# A minibinder on a helical face of lactoylglutathione lyase

The starting design was a helical minibinder of 68 residues, set against a mostly helical patch of lactoylglutathione lyase from the Terrabacteria group. All structures and outcomes here were computed, and none was measured in an experiment.

Target sequence: MSAVNTPAFQTGHIGINVTNIEKSKQFYQSVFGFTVSWEADEPGHCAFLSDGQKLILTLWEQSEGTFAKDRPGLHHLSFRVNSIEDVRFFENKLKLLDANLLYQGIVPHGEGQDSGGIFFTDPDGIRLEIYSPVRASEYPAPVASAPTCGFF

Starting binder: SRRAAFDNSVNVYRNAKDPEFRENASILEERWGDEAIELSDELLDDFFAAMEAEDLLEALRKFLEKYQ

The binder's Val12, Tyr13, Ala16, Phe21 and Leu56 gathered around the target's Leu96, while its Met51 lay against the target's Phe89 and Lys93. Polar contacts surrounded this hydrophobic centre. The binder's Asn8 hydrogen-bonded to the target's Gln29 and Lys93, and its Lys17 and Glu54 formed salt bridges with the target's Asp98 and Arg88, respectively. Each candidate was made from, and compared with, the best design at that point, called the parent.

## Helix 3 and the following loop

When M51N was introduced into the parent, predicted binding declined sharply. Met51, in the binder's helix 3, had rested on the target's Phe89 and Lys93 and shared a backbone hydrogen bond with its Asn92. The candidate could not be placed reliably on the target. Asparagine is shorter and more polar than methionine, so it was probably a poor partner for the phenylalanine ring.

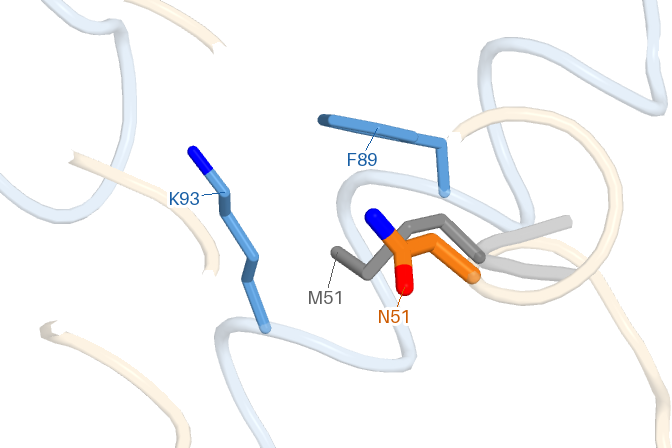
M51N laid onto the parent's pose, with the old side chain in gray, the new one in orange and the target's Phe89 and Lys93 in blue. These views use one predicted model apiece and draw its polar contacts as dashes; the text follows the consensus of the predictions, so the two can differ.

With E54R, the modelled complex was about as tight as before, and the parent was kept. Glu54, in the loop after helix 3, had formed a salt bridge with the target's Arg88. The new arginine still lay against Arg88, although this brought two positive charges together. Apparently the salt bridge itself was dispensable.

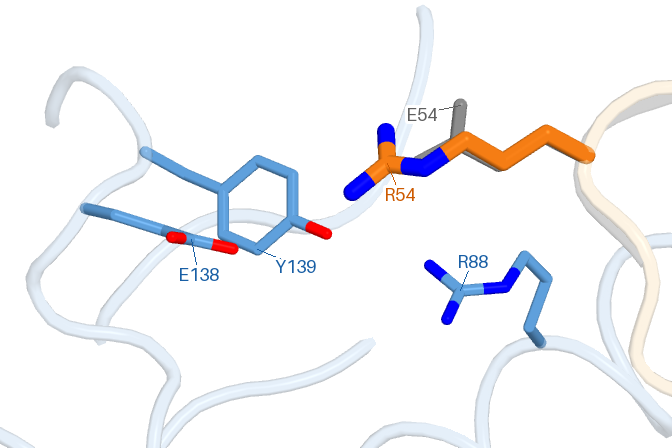
E54R beside the target's Arg88, Glu138 and Tyr139.

The double swap M51E and E52Y greatly weakened the predicted interaction. In the parent, both binder residues had touched the target's Phe89, and Glu52 also lay against its Glu85 and near its Asp86. No dependable pose emerged for the candidate. Putting a charge on methionine's hydrophobic site is a plausible cause, but its effect could not be separated from the tyrosine's.

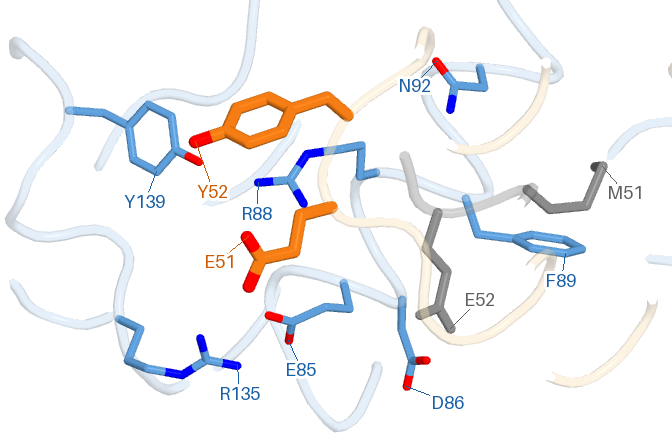
M51E and E52Y laid onto the parent's pose, among target residues including Glu85, Asp86, Phe89 and Asn92.

## Around the target's Leu96

The candidate carrying N8S and A16F was predicted to be a far worse binder than the parent. Asn8, in helix 1, had hydrogen-bonded to the target's Lys93 and Gln29 backbone, and Ala16, in the next loop, had sat against the target's Leu96. Serine may have fallen short of those partners, or phenylalanine may have crowded the leucine. With two swaps and no trustworthy pose, the cause stayed open.

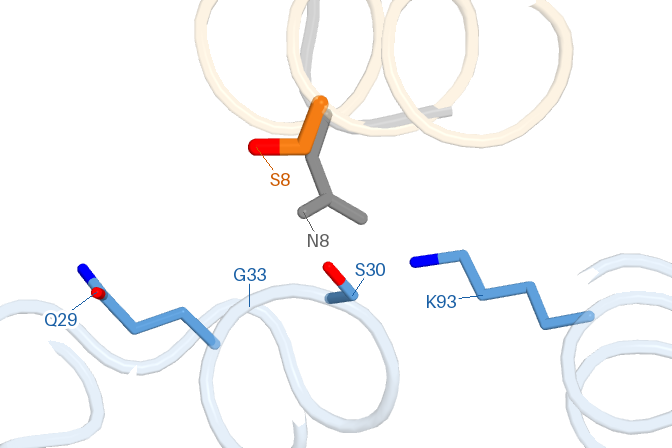
N8S laid onto the parent's pose, with the target's Gln29, Ser30, Gly33 and Lys93.

Y13F together with L56S appeared detrimental to modelled binding. Tyr13 in helix 1 and Leu56 in helix 4 had both touched the target's Leu96, with Leu56 also reaching its Asn92. The candidate's placement was uncertain. Phenylalanine removes only a hydroxyl, whereas serine gives up most of a hydrophobic side chain, so L56S seemed the likelier cause, though neither swap was tried alone.

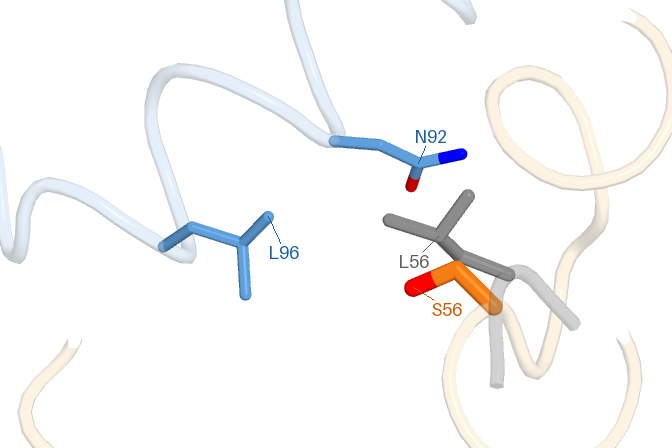
L56S next to the target's Asn92 and Leu96.

## Along the target from Glu85 to Asp98

When E52H was introduced, computed binding declined. The binder's Glu52 had lain across the target's Glu85 and Phe89 and shared a backbone hydrogen bond with its Arg88, despite the like charge of Asp86 nearby. Histidine should have eased that repulsion, yet no clear binding mode resulted. Its compact, mostly neutral ring may have disturbed the packing without supplying a strong attraction.

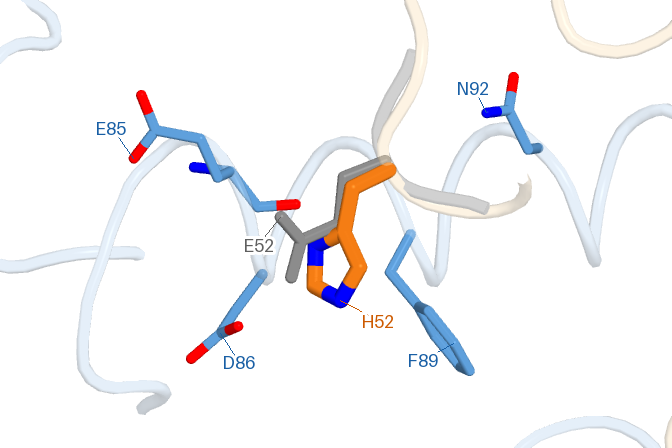
E52H with the target's Glu85, Asp86, Phe89 and Asn92.

With A53L, the predicted complex was much weaker. The binder's Ala53 sat in the loop between helices 3 and 4 and shared a backbone hydrogen bond with the target's Asn92. The leucine variant had no convincing pose. Leucine could in principle make the same bond, which suggests that its bulk kept the loop from settling against the target.

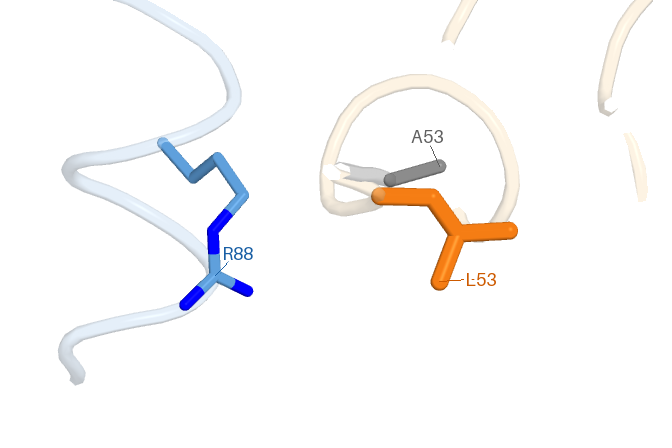
A53L laid onto the parent's pose, near the target's Arg88.

Combining S9Y with A53T severely weakened the modelled interaction. Ser9, in helix 1, had only grazed the target's Phe89 and Lys93, while Ala53 had made the backbone link to its Asn92. The new contacts could not be established. Both swaps add bulk, and threonine's branching also restricts the backbone, so either could have spoiled the fit.

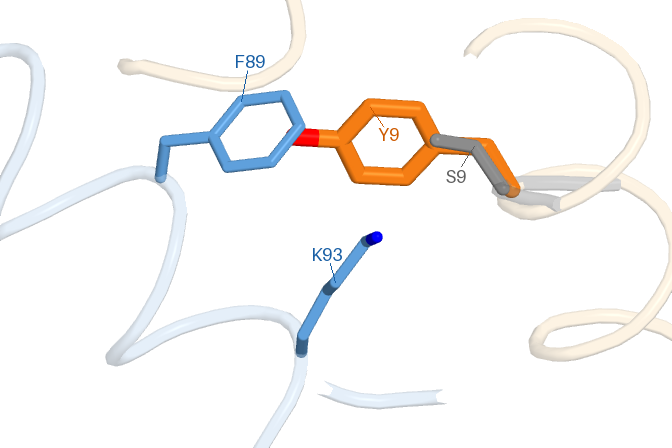
S9Y laid onto the parent's pose, with the target's Phe89 and Lys93.

The K17E variant was expected to bind far less well than the parent. Lys17, in the loop after helix 1, had rested against the target's Asp98 in a salt bridge. Glutamate would turn that attraction into repulsion. This is a natural explanation, although the candidate gave no reliable structure in which to check it.

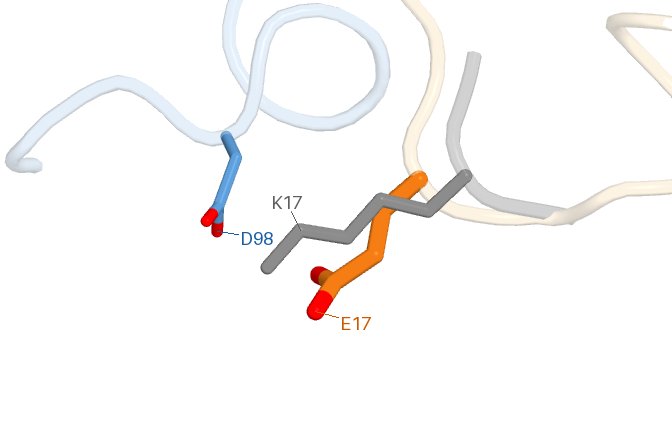
K17E and the target's Asp98.

V12L appeared highly detrimental to predicted binding. Val12, in helix 1, had nestled against the target's Leu96 and Leu97, and the leucine variant found no well-defined position. Leucine is also hydrophobic, but it is a carbon larger and branches farther from the backbone, so the difficulty was probably one of shape.

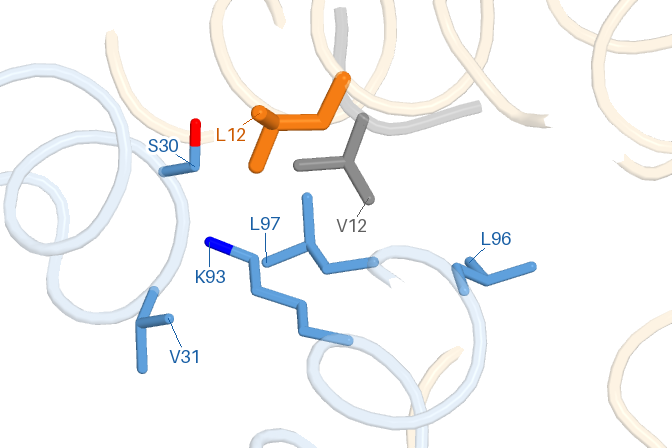
V12L laid onto the parent's pose, among the target's Ser30, Val31, Lys93, Leu96 and Leu97.

When E54M went into the parent, predicted binding fell steeply. Methionine cannot form the salt bridge that Glu54 had made with the target's Arg88, and the candidate could not be positioned with any certainty. Losing the bridge is not a sufficient explanation, since arginine had been tolerated here. This binder loop may instead prefer a charged, well-hydrated side chain of either sign.

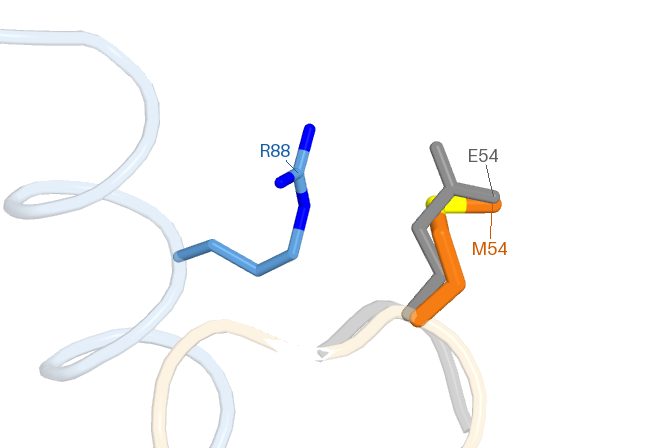
E54M laid onto the parent's pose, beside the target's Arg88.

## The binding face of helix 1

When S9N and N15Q were introduced together, the modelled complex was much tighter, and this candidate became the parent. The binder's Asn9 only brushed the target's Phe89 and Lys93, as serine had. Its Asn15 had made no consistent contact, but the longer Gln15 reached the target's Leu97. The binder's Met51 also gained packing against the target's Asn92 and Leu96. Glutamine's extra reach is an appealing explanation, but neither swap could be credited alone.

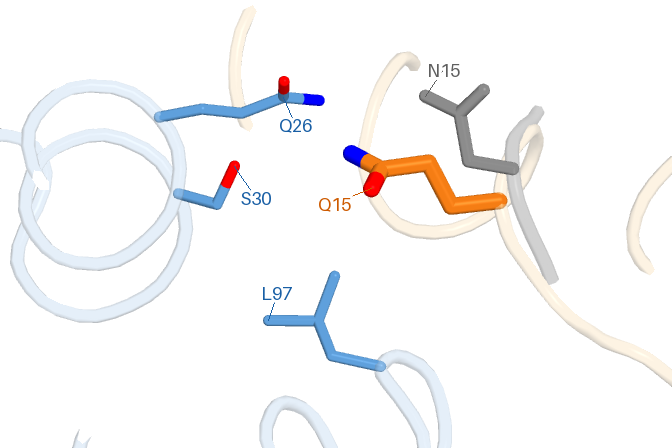
N15Q with the target's Gln26, Ser30 and Leu97.

V12I, made in this new parent, greatly weakened the predicted interaction. Isoleucine touched the same target residues as valine: Ser30, Lys93, Leu96 and Leu97. Nearby, however, the binder's Gln15 left Leu97, and its Asn8 lost hydrogen bonds to the target's Gln29 backbone and Lys93. New backbone hydrogen bonds, linking Asn8 to Ser30 and the binder's Glu52 to the target's Arg88, evidently did not compensate. Together with V12L, this suggested a site too snug for an extra carbon.

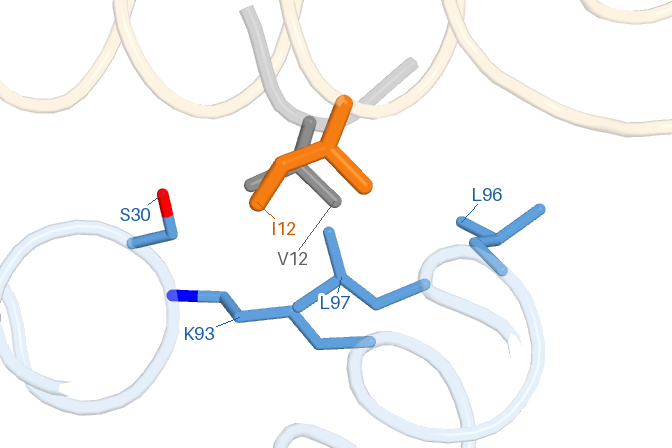
V12I among the target's Ser30, Lys93, Leu96 and Leu97.

The Y13I variant was predicted to be a better binder than the parent and was carried forward. Tyrosine had leaned on the target's Leu96, which isoleucine scarcely reached. Elsewhere, the binder's Asn9 settled against the target's Lys93, and its Glu52 gained a backbone hydrogen bond with the target's Arg88. Meanwhile, the binder's Phe48 lost its packing against the target's Phe89, as did Met51 against Asn92 and Lys93. The smaller side chain may have let the binder reseat itself, but these mixed changes did not clearly explain the gain.

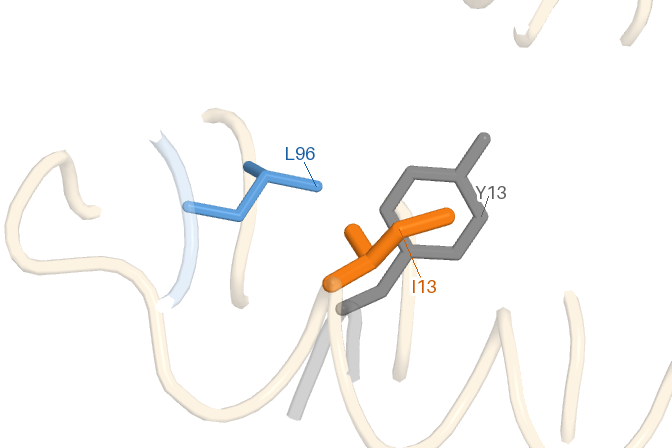
Y13I beside the target's Leu96.

## The polar edges

E52R appeared beneficial to computed binding, and this candidate became the parent. Arginine kept glutamate's packing against the target's Glu85 and Phe89, though not the backbone hydrogen bond with its Arg88. Where the binder had held a negative charge close to the target's Asp86, it now made a salt bridge. A long, flexible side chain with a dependable positive charge probably suited this acidic patch in a way that histidine had not.

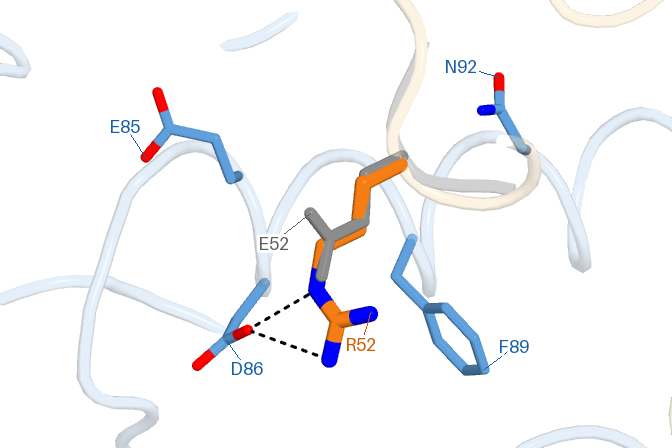
E52R with the target's Glu85, Asp86, Phe89 and Asn92.

When N8V was introduced, predicted binding held about steady, and the swap was not kept. Valine gave up asparagine's hydrogen bonds to the target's Gln29 backbone and Lys93, and rested on its Ser30 instead. The binder's Phe48 and Met51 also regained contact with the target's Phe89 and Lys93, respectively. The added packing may have offset the lost bonds, which often contribute little when water can replace them.

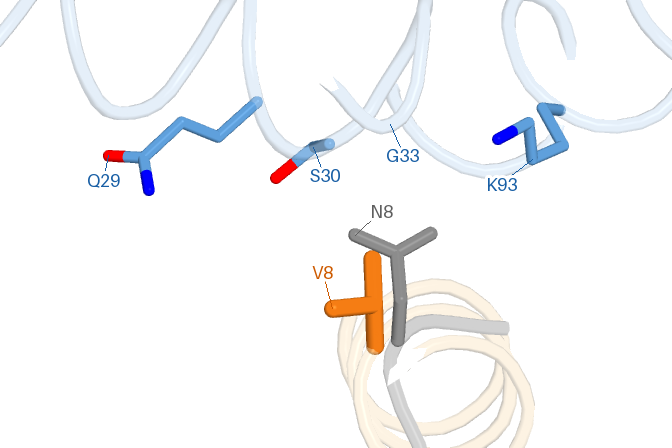
N8V with the target's Gln29, Ser30, Gly33 and Lys93.

## The whole interface

The best design overall carried S9N, Y13I, N15Q and E52R, and was predicted to bind far better than the start. In its confidently modelled interface, the binder's Asn9 also hydrogen-bonded to the target's Lys93.

Final binder: SRRAAFDNNVNVIRQAKDPEFRENASILEERWGDEAIELSDELLDDFFAAMRAEDLLEALRKFLEKYQ

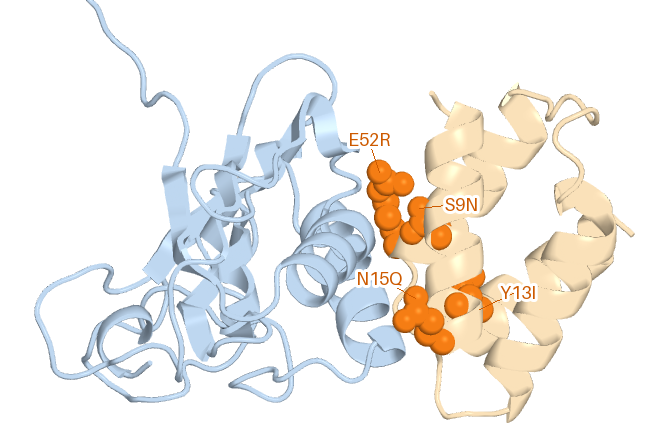
The final complex, with the target in pale blue, the binder in pale orange and the side chains that differ from the start as orange spheres.

The predictions favor a closely fitted hydrophobic centre, with the binder's Val12, Ala16, Phe21 and Leu56 around the target's Leu96, and its Met51 on the target's Phe89. Single swaps support valine at position 12 and methionine at 51. Positions 16 and 56 were changed only alongside other residues, and 21 was never varied. Beside this centre, the predictions prefer isoleucine to tyrosine at binder position 13, Asn9 and Gln15 as a pair, and a small alanine at 53, where the loop meets the target's Asn92.

At the edges, they favor long, positive binder side chains facing the target's acids: Lys17 opposite Asp98, and Arg52 opposite Asp86. Binder position 54 accepts glutamate or arginine, and position 8 accepts asparagine or valine. They argue against enlarging Val12 even by one carbon, adding bulk at 53, or placing a short polar residue at 51, an acid at 17, histidine at 52 or methionine at 54.